Antibody Fv variants against Dictyostelium PSF1

The target is probable DNA replication complex GINS protein PSF1 (gins1) from Dictyostelium discoideum.

Target sequence: MFTKTAIELIKELRGTDSIPHYNDTSIKATIDEMIALYEDLIKTITEHKEQKKEPFYLQHAITFHNSINRDKRCILAYLNERLNRIKEYRWSSGQSLLPDQLKERLSQNEIQFFSEYDKILTEYNSKVGLDLTIDPQPPKELYIEVRVIKELGEVVLNSGCTVNLNLNTTHFLKRSDITNLVKNGSLEHII

Starting Fv, numbered sequentially along each chain: VH: QVQLVQSGAEVKKPGASVKVSCKAFGYTFTGYNMHWVRQAPGQGLEWVGHIYPNSGDTQYAQKFQGRVTMTRDTSISTAYMELSRLRSDDTAVYYCARKVSSMVNAGFYFDYWGQGTMVTVSS VL: DIQMTQSPSSVSASVGDRVTIACRASQDIGNFLNWYQQRPGKAPQLLIYKASRLQSGVPSRFSGSGSGTDFTLTINSLQPEDFATYYCQQSKSYPMTFGGGTKLEIK

Modelled complex:
């Protein structure tokens, strides 16, 4: 059955509140499966063009295509969730240090990502004159950049401020004022 | 209801080997590193090493390198520590401990410990 | 290896007293310091992680502070059940290392 290894990558993330060891073996196996499926897809399409059409060619091609896309989405979800947990660690730790117990679980690229993320955050904190991670609580007053997905017009925020949220405009707003609008899909958090 | 249950006390002669077991209950065994820490009578705590149960990967303190082997059986959620070429100064209580590595809290600590296994090495 | 030095090695105090235990790392460990309590004949139990965070179920009379190399554990209003040995432990780098312990005796 196609995509079993990719699905198991996603399940691995659900099994822990921390970050599991980077599963290089399963990622490579999933990529190898995608390459093999792509070759089978190309072969199926080529044979359909060169010979008479059979009723099962489309069904085989659709199966290969869907399996490739599912493998791709699983790998991207796995990698993206791991990066999100690394960012969360930087905020919760409040410091630039990466302890050995965490470092051993990360890929080289993930360690490099942490270093670059730390540099960006440190530079941003320096420019605004405060350390946004010094509080061990998740930041409730953090400003985020959002894009307006649904036309809202003039909105009075929970803080009492009035803003004009026109479709496709971007705004730098306090997270606590717009949490519900982000959750309901009216605003999109721009990273 | 996380619980770690260790095997019983052992008495050994110098030069022998001992194998201590640690059975885990109440959590996903492969999701946490298992560490081993020992305590000689009247002394402090000393880290021996750890195993990642999912892969079997190990890391040992330099002092024990070449004498300790850590293994696991994931089908029965059990970790093992084997210490060879025993000396009288290996007499200690040996603990297994689960390591938490929390991204949310940025906490890295031992949250649950086994009851300890006394290993006595006497000539 | 990161050496952890605790002081004092023992302390005697009365119920209701304030007790402070010091821990020093041989190099910068940020806030990756934990405190454990070990009652006689029992396995250690986590009190404080990340230098200052109380583990769930730990009484508020316990507090931790410090960063870098110098750390303290403070017990306010000492209770009879606080008779134990206390260990600091660094969690930044392998090998994991513990302080020598501080035995708290209640008069």
């Amino acid at each position: 059955m196609f995509t079993k290894t990719a699905i198991e990558l996603i399940k691995e993330l659900r099994g822990t509140d921390s970050i599991p060891h980077y599963n290089d073996t399963s990622i490579k196996a999933t990529i190898d499966e995608m390459i093999a499926l792509y070759e089978d897809l190309i072969k199926t399409i080529t044979e359909h063009k060169e010979q008479k059409k059979e009723p099962f060619y489309l069904q085989h091609a659709i199966t290969f295509h869907n399996s490739i896309n599912r493998d791709k989405r699983c790998i991207l979800a796995y990698l993206n969730e791991r990066l999100n947990r690394i960012k969360e660690y930087r905020w919760s730790s409040g410091q630039s240090l990466l302890p050995d117990q965490l470092k051993e679980r990360l890929s080289q690229n993930e360690i490099q990502f942490f270093s670059e993320y730390d540099k960006i955050l440190t530079e941003y904190n320096s420019k605004v004159g405060l350390d946004l991670t010094i509080d061990p609580q998740p930041p409730k007053e953090l400003y985020i950049e959002v894009r307006v997905i649904k036309e809202l017009g003039e909105v009075v925020l929970n803080s009492g401020c009035t803003v004009n949220l026109n479709l496709n405009t971007t705004h730098f707003l306090k997270r606590s004022d717009i949490t519900n609008l982000v959750k309901n899909g009216s605003l999109e958090h721009i990273i | 209801q996380v619980q770690l249950v260790q095997s019983g006390a052992e008495v050994k002669k110098p030069g022998a080997s001992v194998k201590v077991s640690c059975k885990a209950f109440g959590y996903t065994f492969t999701g946490y590193n298992m560490h081993w820490v020992r305590q000689a009578p009247g002394q402090g705590l000393e880290w021996v090493g750890h195993i990642y149960p999912n892969s079997g990967d190990t890391q040992y303190a330099q002092k024990f390198q070449g004498r300790v082997t850590m293994t696991r059986d994931t089908s029965i959620s059990t970790a093992y520590m084997e210490l060879s070429r025993l000396r009288s100064d290996d007499t200690a209580v040996y603990y297994c401990a689960r390591k938490v590595s929390s991204m949310v809290n940025a906490g890295f600590y031992f949250d649950y410990w086994g009851q300890g296994t006394m290993v006595t090495v006497s000539s | 290896d990161i050496q952890m030095t605790q002081s004092p090695s023992s302390v005697s105090a009365s119920v209701g007293d304030r007790v402070t235990i010091a821990c020093r790392a041989s190099q910068d460990i940020g806030n990756f310091l934990n405190w454990y309590q070990q009652r006689p004949g029992k396995a250690p139990q986590l009190l404080i992680y990340k230098a200052s965070r109380l583990q769930s179920g730990v009484p508020s009379r316990f507090s931790g502070s410090g960063s870098g190399t110098d750390f303290t554990l403070t017990i306010n209003s000492l209770q009879p059940e606080d008779f134990a040995t206390y260990y600091c432990q660094q969690s930044k780098s392998y090998p994991m290392t513990f302080g020598g312990g501080t035995k708290l005796e209640i008069k």

All structures and binding effects here are computed predictions, not experimental measurements.

Trial 1. Problem: What does heavy-chain p.Val104Gln in CDR-H3 do to the starting design? Solution: Predicted binding is probably weaker, so the start remains the parent sequence, the best design so far. Gln104 touches target Asp17 and hydrogen-bonds to Glu88, but loses valine's backbone hydrogen bond to Ser92. Light-chain Asn31 also loses its backbone bond to target Gln95, and these losses may outweigh the new contacts.

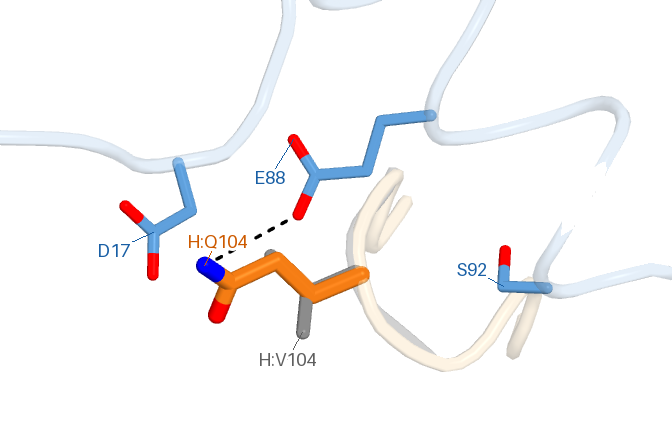
Heavy-chain p.Val104Gln, with the old side chain gray, the new one orange, and target Asp17, Glu88 and Ser92 blue. In every panel, a dashed line is a polar contact in that particular model; the text goes by what most predictions agree on, which may be fewer bonds.

Trial 2. Problem: How does heavy-chain p.Lys99Gln/p.Val104Arg in CDR-H3 fare? Solution: It gives a slight predicted gain and is carried forward. Gln99 hydrogen-bonds to target Gln101, which lysine only grazed. Arg104 keeps the backbone bond to target Ser92 and adds salt bridges to Asp17 and Glu88. A positive charge plausibly suits this acidic pair, though neither substitution is tested alone.

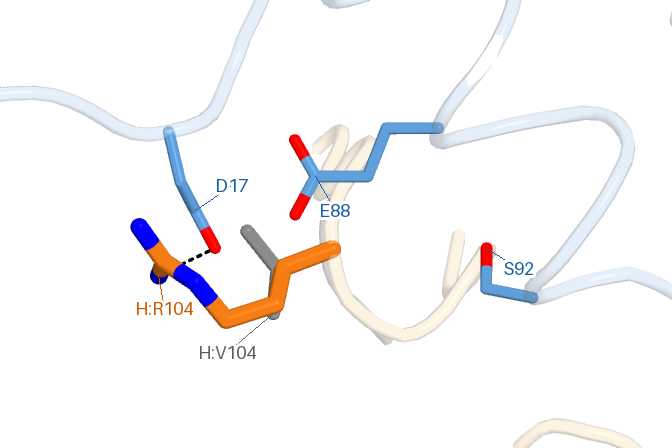
Heavy-chain p.Val104Arg with target Asp17, Glu88 and Ser92.

Trial 3. Problem: What follows from heavy-chain p.Met103Gln in CDR-H3? Solution: Predicted binding is far weaker, and methionine stays. Met103 lies against target Ser18, Ile19, Arg85, Tyr89 and Leu102, with a backbone bond to Ser92. A polar amide may suit this partly hydrophobic pocket poorly, but the variant cannot be placed reliably on the target.

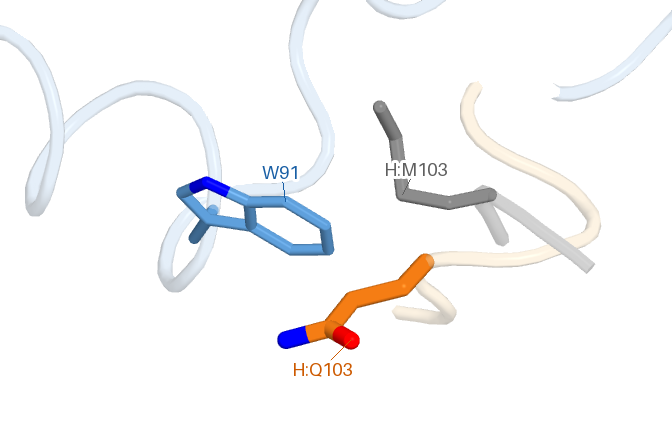
Heavy-chain p.Met103Gln with target Trp91.

Trial 4. Problem: What is the effect of heavy-chain p.Ser102Ala in CDR-H3? Solution: The predicted loss is large, and the substitution is dropped. Ser102 has no consistent target partner, and the variant has no dependable binding arrangement, so contacts do not explain the result.

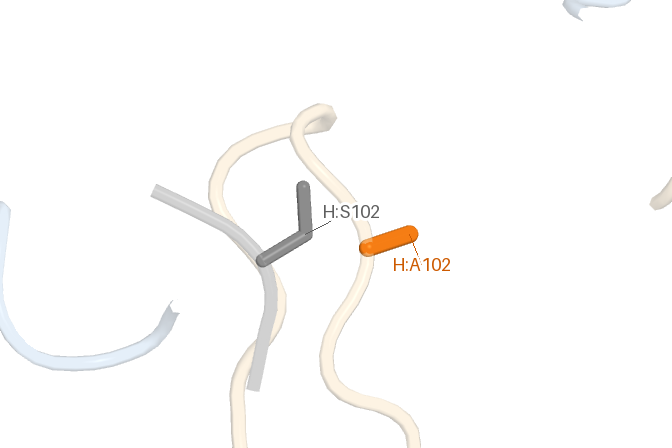
Heavy-chain p.Ser102Ala in close-up.

Trial 5. Problem: How does heavy-chain p.Asn33Glu in CDR-H1 compare with the parent sequence? Solution: Predicted binding is about the same, and it is not kept. Asn33 skims target His21, Glu104 and Arg105. Glutamate forms a salt bridge with target Arg105 but sits near Glu104, so attraction and repulsion may cancel.

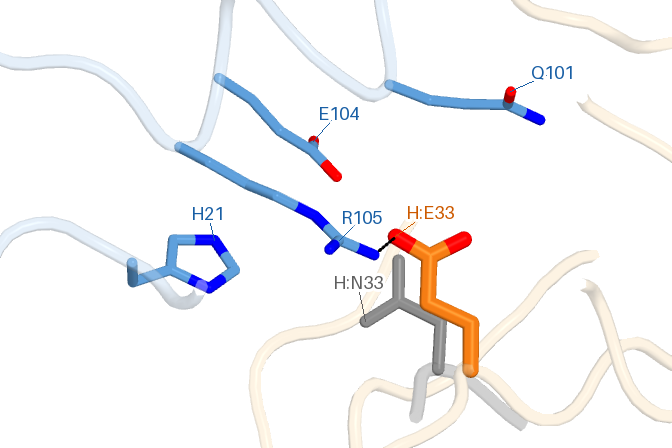
Heavy-chain p.Asn33Glu with target His21, Gln101, Glu104 and Arg105.

Trial 6. Problem: What does light-chain p.Asp28Asn in CDR-L1 do? Solution: It is predicted to destabilize the complex greatly and is discarded. A negative charge is removed, but Asp28 makes no lasting target contact and the variant's placement is uncertain, leaving the cause unclear.

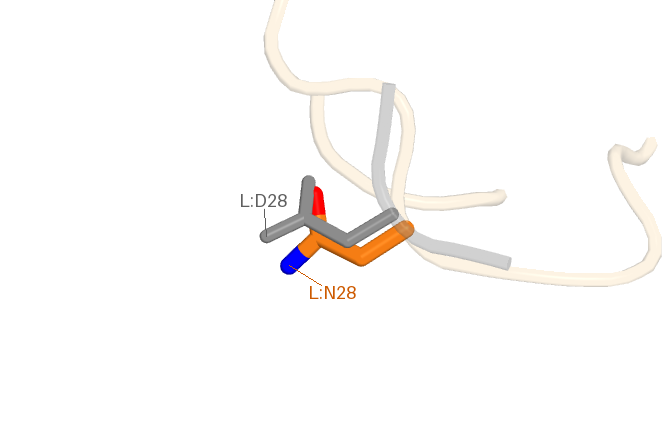
Light-chain p.Asp28Asn in close-up.

Trial 7. Problem: What happens with light-chain p.Ser91Tyr in CDR-L3? Solution: Predicted binding is stronger, and Tyr91 joins the parent sequence. Both side chains only brush target Pro99 and Gln101, while light-chain Phe32 loses contact with target Tyr89. These contacts do not account for the gain.

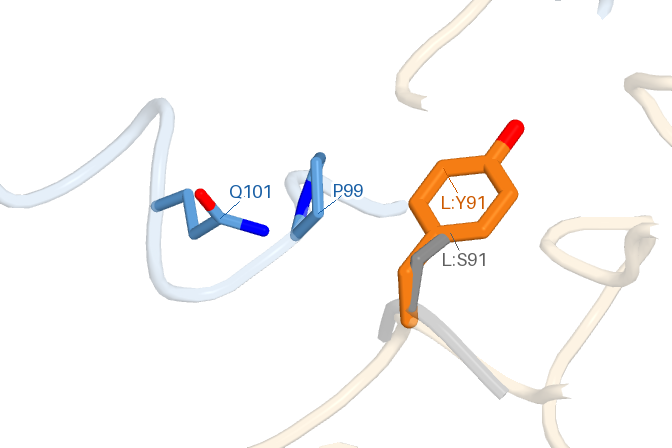
Light-chain p.Ser91Tyr with target Pro99 and Gln101.

Trial 8. Problem: How does heavy-chain p.Asn105Thr in CDR-H3 fare? Solution: Predicted binding hardly changes, so asparagine stays. Either residue makes only glancing contact with target Ser92, suggesting that this side chain contributes little.

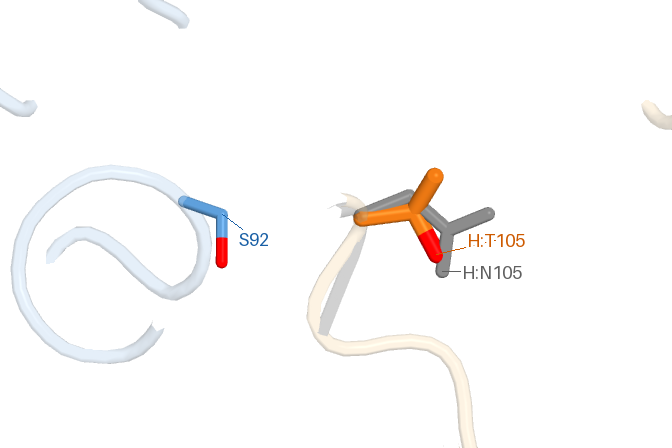
Heavy-chain p.Asn105Thr with target Ser92.

Trial 9. Problem: What follows from heavy-chain p.Asn33Ile? Solution: The predicted effect is neutral, and the parent sequence stands. Isoleucine rests against target Gln101, which asparagine only grazed. Among other shifts, heavy-chain Phe108 trades target Gln101 for Tyr89, so contacts may be redistributed without net benefit.

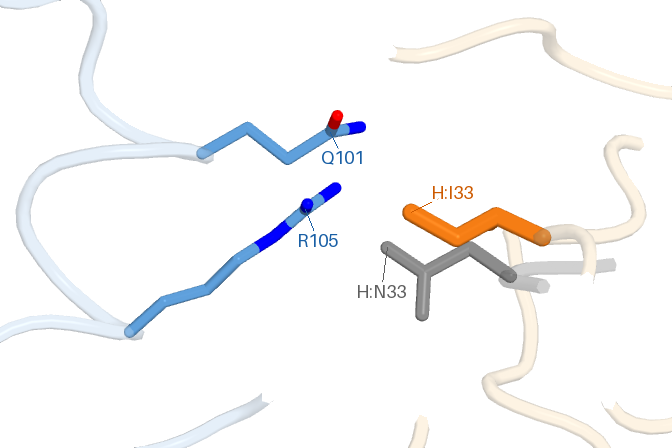
Heavy-chain p.Asn33Ile with target Gln101 and Arg105.

Trial 10. Problem: What does heavy-chain p.Ser102Ala do now that light-chain Tyr91 is present? Solution: Predicted binding is again far weaker, and serine stays. Here Ser102 hydrogen-bonds to target Asp17, while the variant cannot be positioned reliably. That bond is absent in trial 4, so a role in shaping the loop would fit both results better.

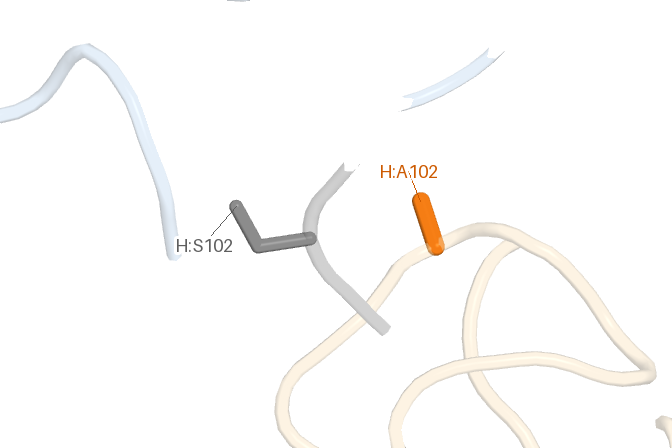
Heavy-chain p.Ser102Ala in close-up.

Trial 11. Problem: What is the effect of heavy-chain p.Asn33Val? Solution: It is predicted to stabilize the complex and is carried forward. Like asparagine, valine only skims target Gln101 and Arg105. Elsewhere, heavy-chain Tyr52 gains a hydrogen bond to target Glu104, and light-chain Asn31 settles against target Gln95. The neutral isoleucine variant gains the same hydrogen bond, so valine's advantage is not clearly explained.

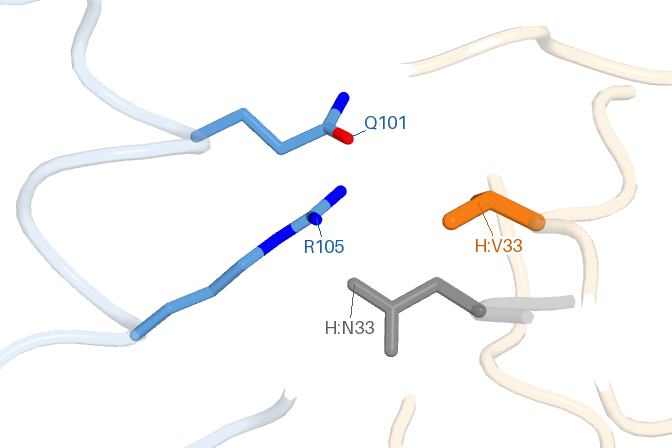
Heavy-chain p.Asn33Val with target Gln101 and Arg105.

Trial 12. Problem: How does heavy-chain p.Asn105Gln fare with light-chain p.Ser52Tyr/p.Lys92Leu in CDR-L2 and CDR-L3? Solution: Predicted binding is essentially unchanged, and none is kept. Heavy-chain Gln105 and light-chain Tyr52 remain peripheral, near target Ser92 and Asp135 respectively. Leucine preserves lysine's packing against target Leu97 and its backbone bond with Asp100, neither of which appears to need a charge.

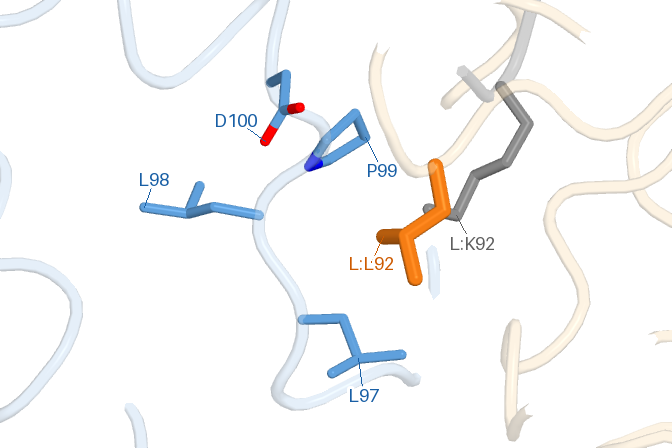
Light-chain p.Lys92Leu with target Leu97, Leu98, Pro99 and Asp100.

Trial 13. Problem: What happens with heavy-chain p.Met103Leu plus light-chain p.Gly30Leu/p.Met96Phe in CDR-L1 and CDR-L3? Solution: A large predicted loss rules out the set. No trustworthy arrangement of the complex emerges. Light-chain Gly30 and Met96 scarcely reach the target, whereas heavy-chain Met103 is closely surrounded. Branched leucine may fit that pocket badly, but the three effects cannot be separated.

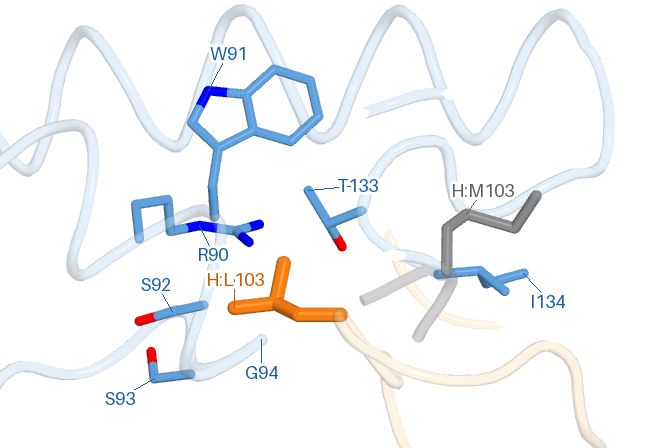
Heavy-chain p.Met103Leu with target Arg90 through Gly94, Thr133 and Ile134.

Trial 14. Problem: What happens with heavy-chain p.Gln59Lys/p.Ser101Asp in CDR-H2 and CDR-H3 plus light-chain p.Met96Trp? Solution: Predicted binding is stronger, and all three enter the parent sequence. Lys59 forms a salt bridge with target Glu104, where glutamine had no regular partner. Asp101 still bonds to target Ser18 and replaces serine's hydrogen bond to Arg105 with a salt bridge. Trp96 lies against target Gln101, which methionine hardly reached. Charge pairing and fuller packing may both contribute.

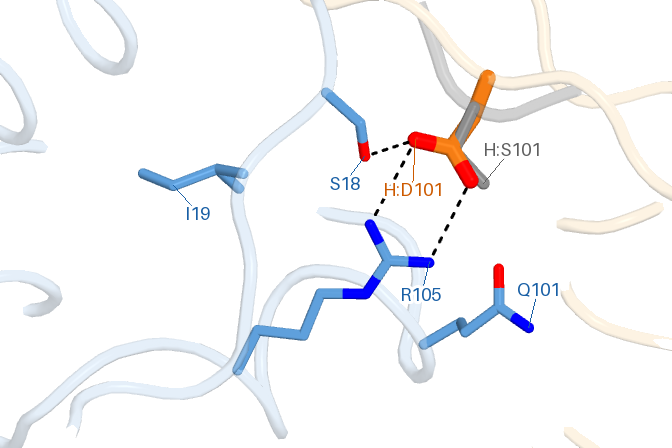
Heavy-chain p.Ser101Asp with target Ser18, Ile19, Gln101 and Arg105.

Trial 15. Problem: What does light-chain p.Gly30Gln in CDR-L1 do? Solution: Predicted binding stays level, and glycine is retained. Glutamine leans on target Gln95 and Leu97, which glycine only brushed, but extra contact here seems to add little.

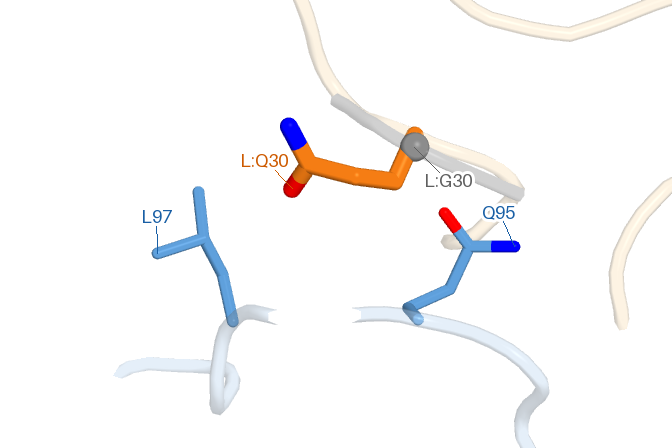
Light-chain p.Gly30Gln with target Gln95 and Leu97.

Trial 16. Problem: How does light-chain p.Lys92Val/p.Ser93Trp/p.Tyr94Arg in CDR-L3 fare? Solution: There is no clear predicted gain or loss, so the parent sequence stands. Trp93 makes fuller contact with target Asp100, and Arg94 forms salt bridges with target Asp100 and Glu104, against which tyrosine packed. Losses may offset this: light-chain positions 92 and 96 stop packing against target Leu97 and Gln101 respectively, and heavy-chain Lys59 loses its salt bridge.

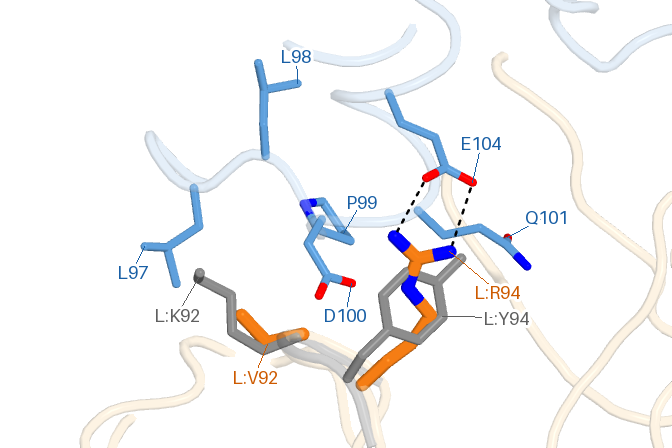
Light-chain p.Lys92Val/p.Tyr94Arg with target Leu97 through Gln101 and Glu104.

Trial 17. Problem: What follows from heavy-chain p.Asp101Ser/p.Ser102Met with light-chain p.Tyr91Val? Solution: Predicted binding is weaker, and the set is dropped. Heavy-chain Ser101 hydrogen-bonds to target Asp17 but gives up aspartate's links to Ser18 and Arg105. Heavy-chain Met102 gains packing against target Ile19 and Arg105, while neighboring Met103 shifts from target Ile19 and Tyr89 toward Asp17 and Glu88. Valine, like tyrosine, only grazes target Pro99. The lost salt bridge and altered packing are plausible causes, though no substitution is isolated.

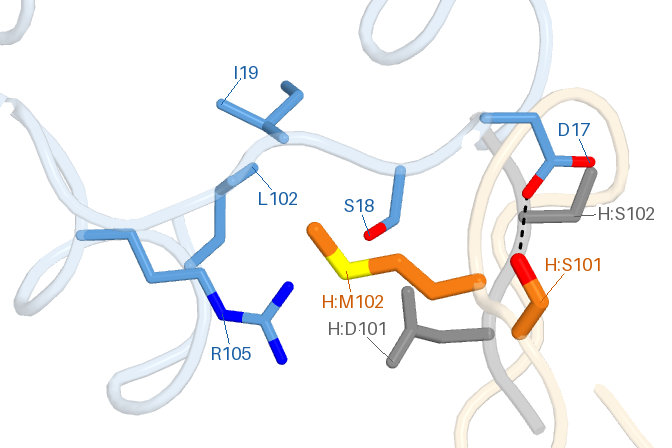
Heavy-chain p.Asp101Ser/p.Ser102Met with target Asp17, Ser18, Ile19, Leu102 and Arg105.

The best design comes from trial 14, with predicted binding far stronger than at the start. It carries heavy-chain p.Asn33Val/p.Gln59Lys/p.Lys99Gln/p.Ser101Asp/p.Val104Arg and light-chain p.Ser91Tyr/p.Met96Trp.

Final sequence: VH: QVQLVQSGAEVKKPGASVKVSCKAFGYTFTGYVMHWVRQAPGQGLEWVGHIYPNSGDTKYAQKFQGRVTMTRDTSISTAYMELSRLRSDDTAVYYCARQVDSMRNAGFYFDYWGQGTMVTVSS VL: DIQMTQSPSSVSASVGDRVTIACRASQDIGNFLNWYQQRPGKAPQLLIYKASRLQSGVPSRFSGSGSGTDFTLTINSLQPEDFATYYCQQYKSYPWTFGGGTKLEIK

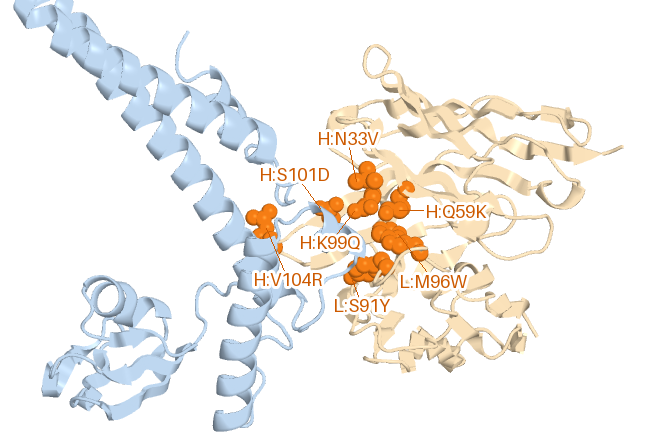
The whole final complex, with the target pale blue, the binder pale orange and side chains that differ from the start as orange spheres.

Against this target, the predictions favor a heavy-chain CDR-H3 with flexible, hydrophobic Met103 among target Ile19, Tyr89 and Leu102. They also favor complementary charges around it, although these arrive in combined substitutions: heavy-chain Arg104 by target Asp17 and Glu88, heavy-chain Asp101 by target Arg105, and heavy-chain Lys59 by target Glu104. Target Gln101 takes hydrogen bonds from heavy-chain His50 and Gln99 and aromatic packing from light-chain Tyr94 and Trp96, while light-chain Phe32 covers target Gln95, Leu97 and Pro99. Heavy-chain Val33 and light-chain Tyr91 are each favored despite little direct contact.

The predictions argue against glutamine at heavy-chain 103, alanine at heavy-chain 102 and asparagine at light-chain 28, so even residues with little target contact deserve caution. They give no reason to add bulk at light-chain 30, or salt bridges that come at the expense of existing contacts.